User: A tyrosine on a loop of my target, the acylphosphatase from Niastella yeongjuensis, lies amid the site covered by a 92-residue minibinder.

The target sequence is MEQTISITVIGLVQGVYYRQSTKEKALELGISGIVKNLPNGNVHILATGTAHQLDELVHWCKQGPPHAKVNSVNVEPMEKQVFMSFVIQRS

The starting binder is MTLKELKEKLKKLVKEQFEKYKKGEIPFDPDLIMELFYEAVEKSNLSSKQKKKLKKKFKKYAFEIIGKYPPEETFEKYLEKIEELFEEEENQ

Here is the predicted structure of the unmutated complex.
């Protein structure tokens, strides 16, 4: 029932509170996983949830928080991973 | 911890980032400031209502000022807003 996806958000997406906003949205939807900034300026998300929950998150990612300028959202299926909650990874 | 103690913790966290920025040790990172604010408020023993109120007000302000000021002025505005929010909360 639950699956894991990798989401890569491309655009002007760092420095606009994207990570915290993603965490808030993921917790609202009941999604577990991680979000982090990539050195190349993108945001990367690993998310585990139902297909419906993940579709909602991907849809939100295309907008992001105010002041984000999202150019594209790339989604790839992943081998299922279990996360205890949704966390921001800062390393 | 009291409202005053949480306020001072948040100001200290922001001041620490500001000093690192001024020394060239980190880039300007408003994402980190928001995340530190949320984490400190969530870990406090404030009521759920107070936590939600503080996070909502700080978030609204952070989005209002994003990109409008040089980094040094933005740090100072965060510190001023933290003082204001906790003063308002204490007076309720």
């Amino acid at each position: 029932m639950e699956q894991t996806i990798s989401i890569t958000v491309i655009g002007l997406v760092q420095g606009v509170y994207y990570r915290q906003s993603t965490k808030e949205k993921a917790l609202e939807l009941g999604i577990s996983g991680i979000v982090k900034n990539l050195p190349n300026g993108n945001v990367h998300i690993l998310a585990t949830g139902t297909a419906h929950q993940l579709d909602e998150l991907v849809h939100w990612c295309k907008q992001g928080p105010p002041h984000a300028k999202v150019n594209s959202v790339n989604v790839e299926p992943m081998e299922k991973q279990v996360f205890m909650s949704f966390v921001i990874q800062r390393s | 911890m009291t409202l005053k103690e949480l306020k001072e913790k948040l100001k200290k966290l922001v001041k620490e980032q500001f000093e690192k920025y001024k020394k060239g040790e980190i880039p300007f990172d408003p994402d980190l400031i928001m995340e530190l604010f949320y984490e400190a408020v969530e870990k406090s023993n404030l009521s759920s209502k107070q936590k939600k109120k503080l996070k909502k007000k700080f978030k609204k302000y952070a989005f209002e000022i994003i990109g409008k000021y040089p980094p040094e002025e933005t740090f100072e505005k965060y510190l001023e807003k933290i003082e204001e929010l906790f003063e308002e909360e204490e007076n309720q």

How do they meet?

Advisor: That tyrosine, the target's Y17, is surrounded by binder residues P30, M34, A62, F63, I66 and Y78. Binder D31 hydrogen-bonds to the loop's backbone, and salt bridges reach the target's R19, E24 and R90. All structures and effects here are computed predictions, and none has been confirmed by experiment.

User: What does P30D do to the binder?

Advisor: It is predicted to be very harmful. P30, in helix 2, rests against the target's G15 and Y17, and with aspartate the binder cannot be placed reliably. A charge probably suits this spot less than proline's rigid, nonpolar ring.

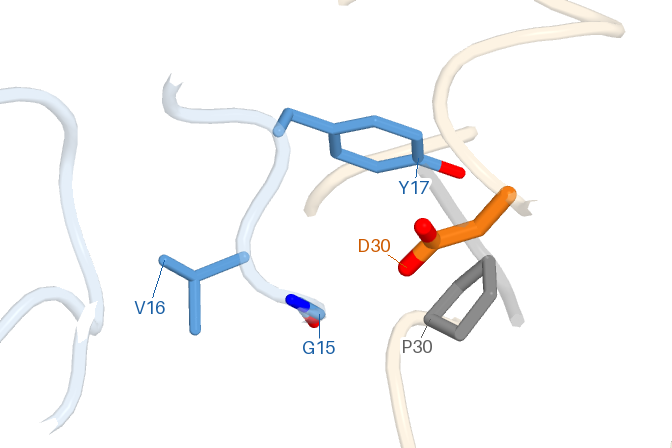
P30D is shown near target G15, V16 and Y17, with the old side chain gray, the new one orange and target residues blue. These views use one predicted model apiece and draw its polar contacts as dashes; the text counts only contacts that most of the models share.

User: What about L32V/E39P?

Advisor: Predicted affinity falls sharply. In the parent sequence, the best design so far, L32 touches the target's R90 and E39 forms a salt bridge with it. The variant has no dependable binding arrangement. Proline removes the charge and may disrupt helix 2, though either replacement could be responsible.

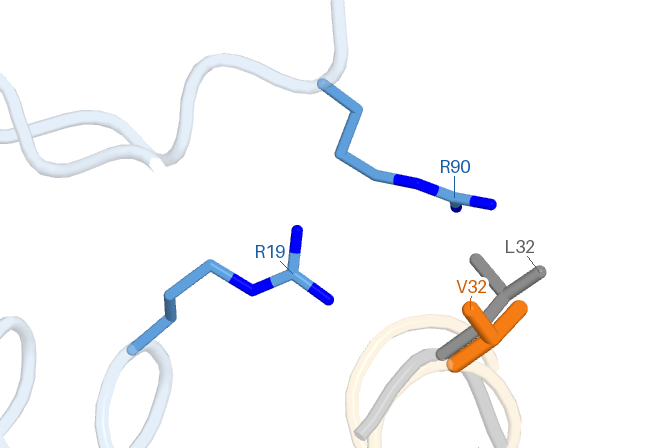
L32V is shown with target R19 and R90.

User: And K59E/Y78W?

Advisor: This variant ranks worse. K59, in helix 3, loses its salt bridge to the target's E24, and the new glutamate only grazes Y17. In helix 4, tryptophan loses Y78's hydrogen bond to Y17. Binder M34 also leaves Q20, and Y38 stops hydrogen-bonding to E24. Repulsion between glutamates is one plausible cause.

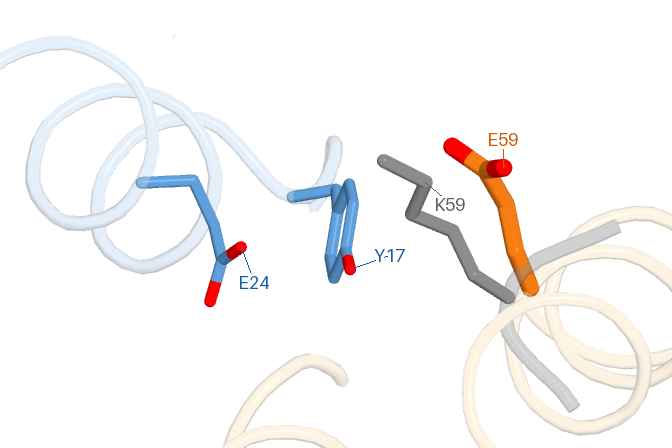
K59E is shown with target Y17 and E24.

User: How does I66L fare?

Advisor: Predicted affinity rises, so L66 joins the parent sequence. Both residues reach from a binder loop to the target's V16, Y17 and H67, so the contacts don't explain the gain. Leucine branches farther from the backbone and may fit more comfortably.

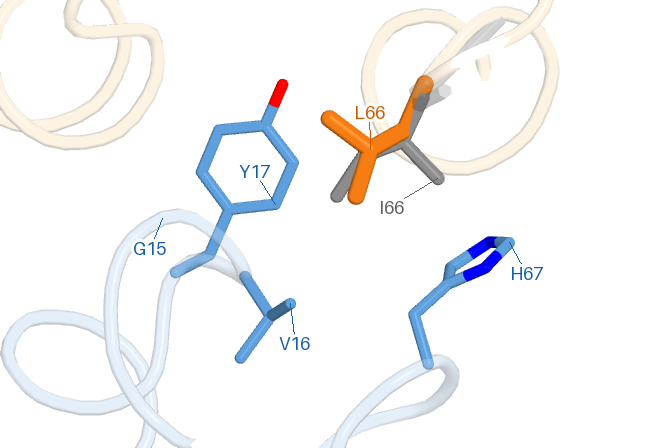
I66L is shown with target G15, V16, Y17 and H67.

User: What happens with F63W?

Advisor: It ranks far worse. F63, in helix 3, lies against the target's Y17, P65 and P66, with a backbone hydrogen bond to H67. Tryptophan keeps most of this, leaving P65 and leaning on H67. That modest shift hardly explains the drop, but the larger ring may crowd the site.

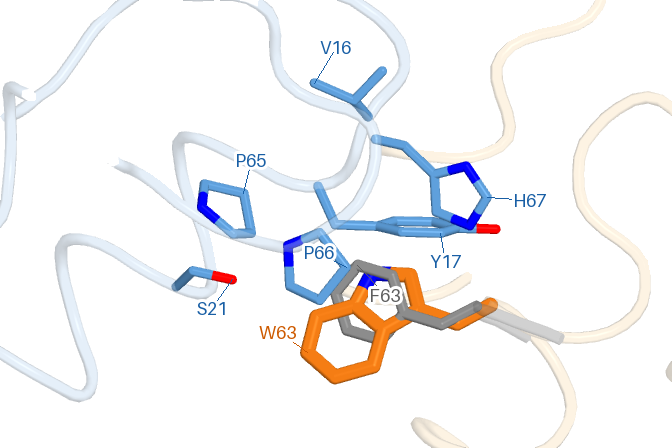
F63W is shown with target Y17, P65, P66 and H67.

User: And M34L/Y38F?

Advisor: The pair is predicted to be helpful and is carried forward. Both sit in helix 2. L34 keeps methionine's contacts with the target's Y17 and Q20, while F38 stays against Q20 and E24 without tyrosine's hydrogen bond. Binder D31 gains contact with Y17, and P30 leaves G15. Nonpolar fit may matter more here than that bond, but neither replacement can be credited alone.

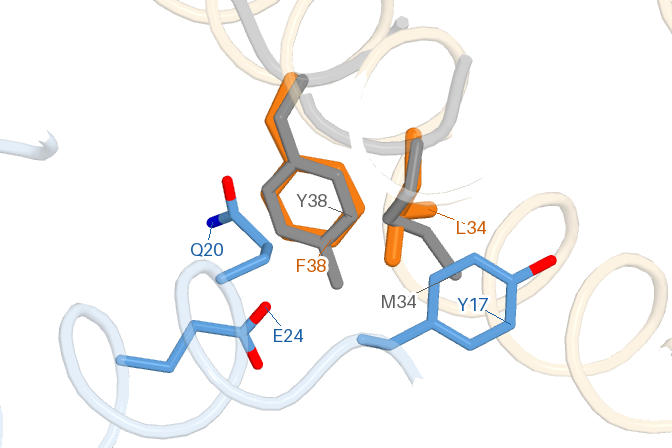
M34L and Y38F are shown with target Y17, Q20 and E24.

User: What is the effect of D31S/F63Y?

Advisor: Predicted affinity decreases steeply. D31 hydrogen-bonds to the backbone of the target's G15, V16 and Y17, and the shorter, neutral serine loses G15. Y63 gains a hydrogen bond to S21 but gives up P65 and H67. The binder thus loosens its hold on two target loops.

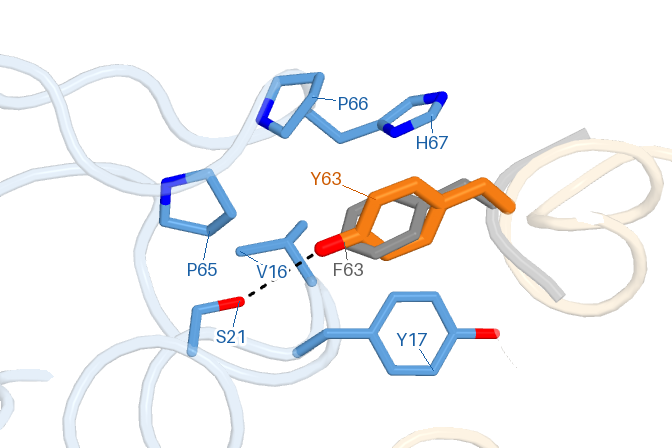
F63Y is shown with target Y17, S21, P65, P66 and H67.

User: How about L36Q/F38E?

Advisor: These replacements rank far worse, and the modelled placement becomes uncertain. L36 only brushes the target's R90, whereas F38 covers Q20 and E24. Swapping that ring for a negative charge beside E24 seems the likelier problem.

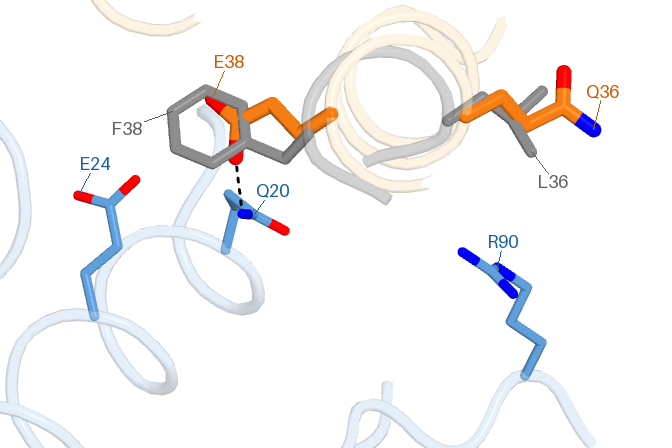
L36Q and F38E are shown with target Q20, E24 and R90.

User: What does L34W/Y78F do?

Advisor: It is predicted to be strongly harmful. W34 still touches the target's Y17 and Q20, but F78 lacks the hydroxyl that bonds to Y17. Binder P30 loses its contact with Y17, A62 its backbone hydrogen bond to Y17, and F38 its contact with E24. Tryptophan's bulk may be pushing the surfaces apart.

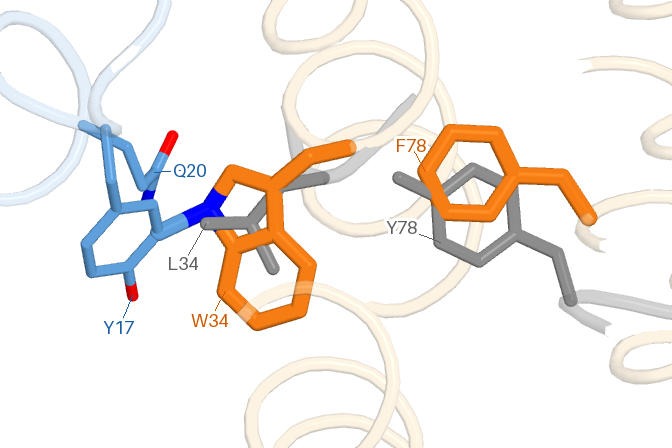
L34W and Y78F are shown with target Y17 and Q20.

User: And F63Y alone?

Advisor: Predicted affinity falls. The added hydroxyl again bonds to the target's S21, apparently too little to make up for losing P65 and H67, including the backbone hydrogen bond. The drop is smaller than with D31S/F63Y, which suggests that serine carries a cost of its own.

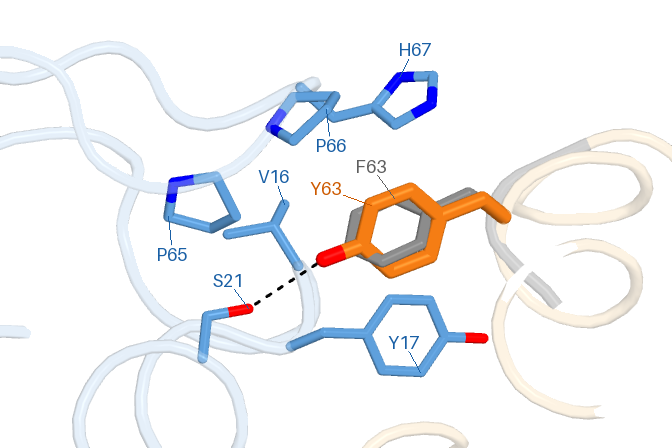
F63Y is shown with target Y17, S21, P65, P66 and H67.

User: What about P30V/D31H?

Advisor: The variant ranks much worse. P30 normally touches the target's Y17 while D31 holds the adjoining backbone, and with both replaced no trustworthy complex emerges. In acylphosphatases this loop cradles phosphate, so a carboxylate plausibly suits it better than a bulkier, largely neutral histidine.

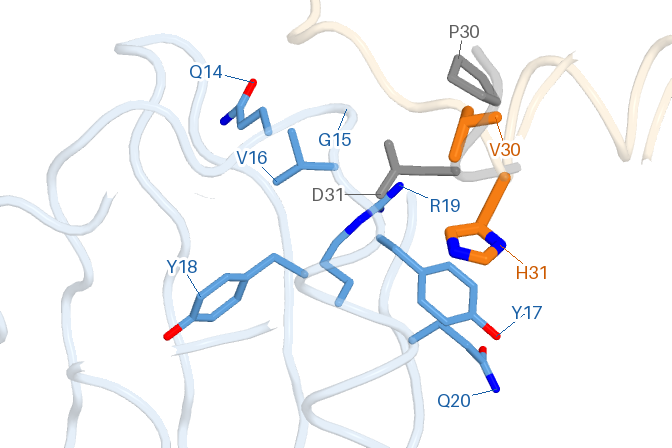
P30V and D31H are shown with target residues Q14 through Q20.

User: How does E39Q fare?

Advisor: Predicted affinity decreases greatly. The salt bridge to the target's R90 disappears, and glutamine finds no lasting partner. Binder E35 makes additional contact with R90, without rescuing the variant. Since glutamine is about glutamate's size, the charge appears to be what counts.

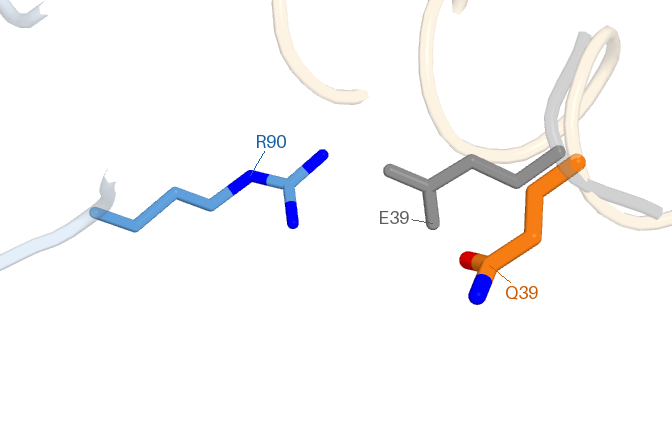
E39Q is shown with target R90.

User: And F38Y/Y78F?

Advisor: Together they are predicted to be harmless, ranking about level, and the parent sequence stays. Y38 regains its hydrogen bond to the target's E24, while F78 loses the one to Y17. The bonds from binder D31 to G15 and from F63 to H67 also vanish. Gains and losses may cancel. F78 is tolerated here, which points toward W34 as the trouble in L34W/Y78F.

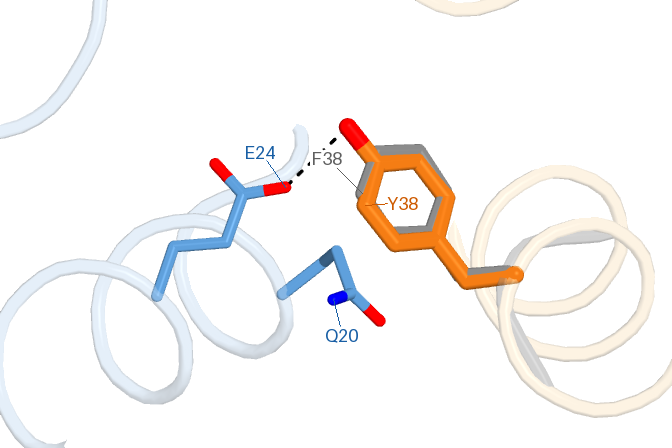
F38Y is shown with target Q20 and E24.

User: What happens with K57N/F63Y?

Advisor: It ranks worse. Neither lysine nor asparagine at 57, in helix 3, consistently reaches the target. Y63 once more trades P65 and H67 for S21, and the outcome resembles F63Y alone, so tyrosine probably accounts for it.

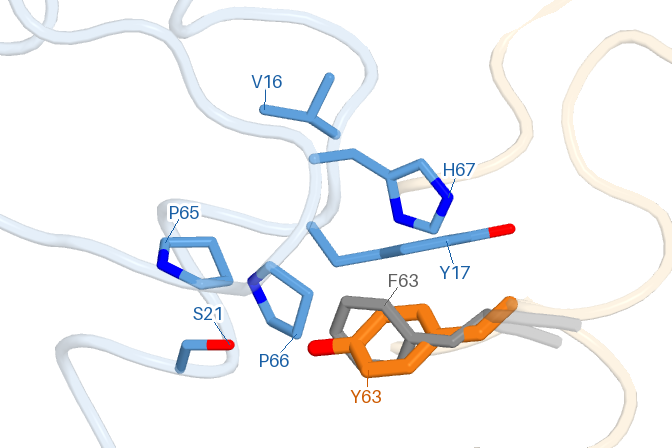
F63Y is shown with target Y17, S21, P65, P66 and H67.

User: What about S48E/F63L?

Advisor: Predicted affinity increases, and both enter the parent sequence. Position 48, in helix 3, has no stable contact with the target before or after. L63 keeps the target's Y17 and P66 and the backbone bond to H67, though it no longer nestles against P65 or H67. Binder K59 gains a hydrogen bond to S21. A smaller side chain may let helix 3 settle better, but E48 could also contribute.

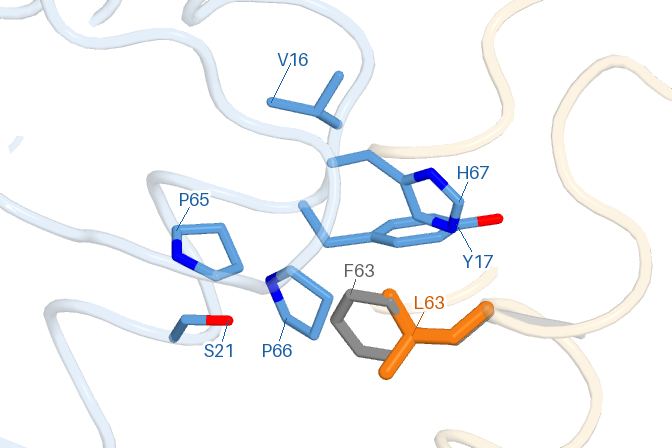
F63L is shown with target Y17, S21, P66 and H67.

User: And P30D/F38L?

Advisor: The combination is predicted to be very harmful. The parent sequence has P30 against the target's Y17 and F38 against Q20 and E24, but the variant cannot be positioned with confidence. P30D alone does the same to the starting design, so this says little about L38.

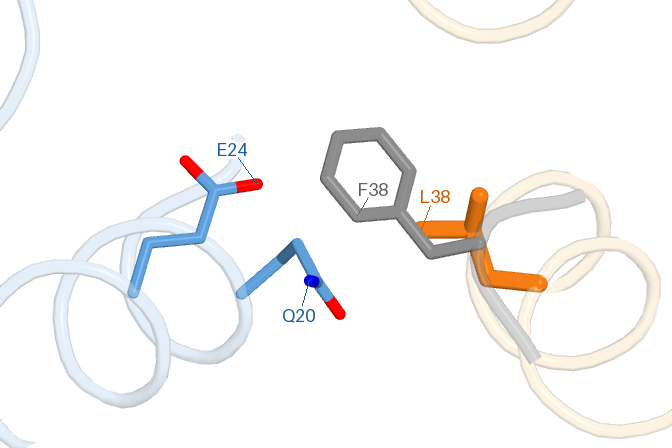
F38L is shown with target Q20 and E24.

User: What does E35P/F38L do?

Advisor: Predicted affinity falls a long way, and the arrangement is again unreliable. E35 forms salt bridges with the target's R19 and R90 and touches I88. Proline cannot make those bridges and probably distorts helix 2. Any cost of losing the ring at 38 is masked.

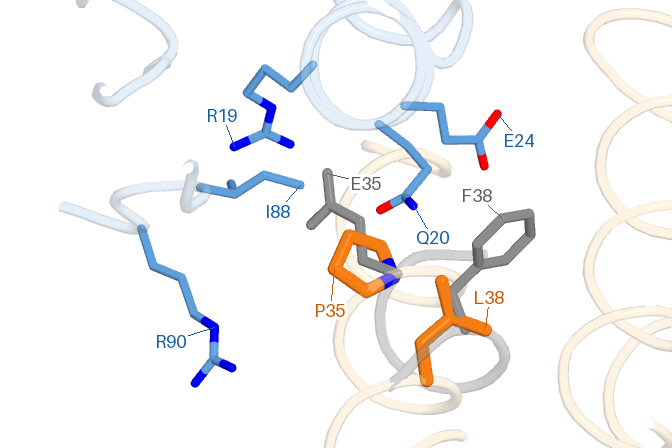
E35P and F38L are shown with target R19, Q20, E24, I88 and R90.

User: Which design is best overall?

Advisor: The one carrying M34L/Y38F/S48E/F63L/I66L. It ranks far better than the start, and its predicted interface is confident.

Its sequence is MTLKELKEKLKKLVKEQFEKYKKGEIPFDPDLILELFFEAVEKSNLSEKQKKKLKKKFKKYALEILGKYPPEETFEKYLEKIEELFEEEENQ

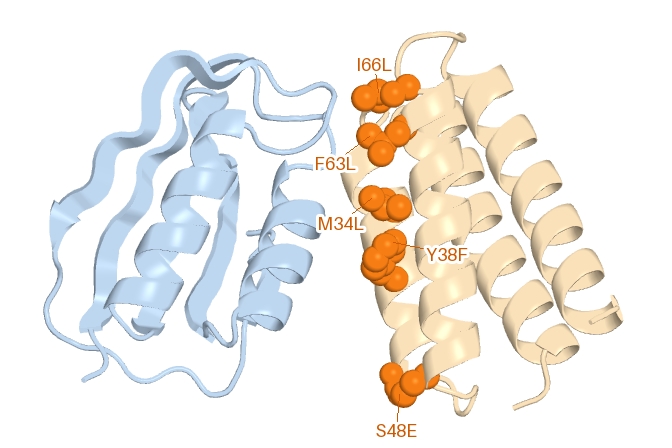
The final complex is shown with the target pale blue, the binder pale orange and side chains that differ from the start as orange spheres.

User: What does this target want from a binder?

Advisor: The predictions favor moderately sized, nonpolar side chains around the target's Y17: proline at binder position 30, leucine at 34, 63 and 66, and the alanine at 62, which is never varied. An aromatic ring at 38 covers the target's Q20 and E24, and its hydroxyl appears optional. Support for L34, F38 and L63 comes from paired replacements.

They also favor matched polar partners: binder D31 for the target's loop backbone, E35 and E39 for its arginines, and K59 for E24 and S21. Among these, the charge at 39 has the most direct support.

They disfavor tryptophan or tyrosine at 63, aspartate at 30 and glutamine at 39. On evidence from pairs, they also argue against tryptophan at 34, proline at 35 or 39, giving up D31, and negative charges facing the target's E24.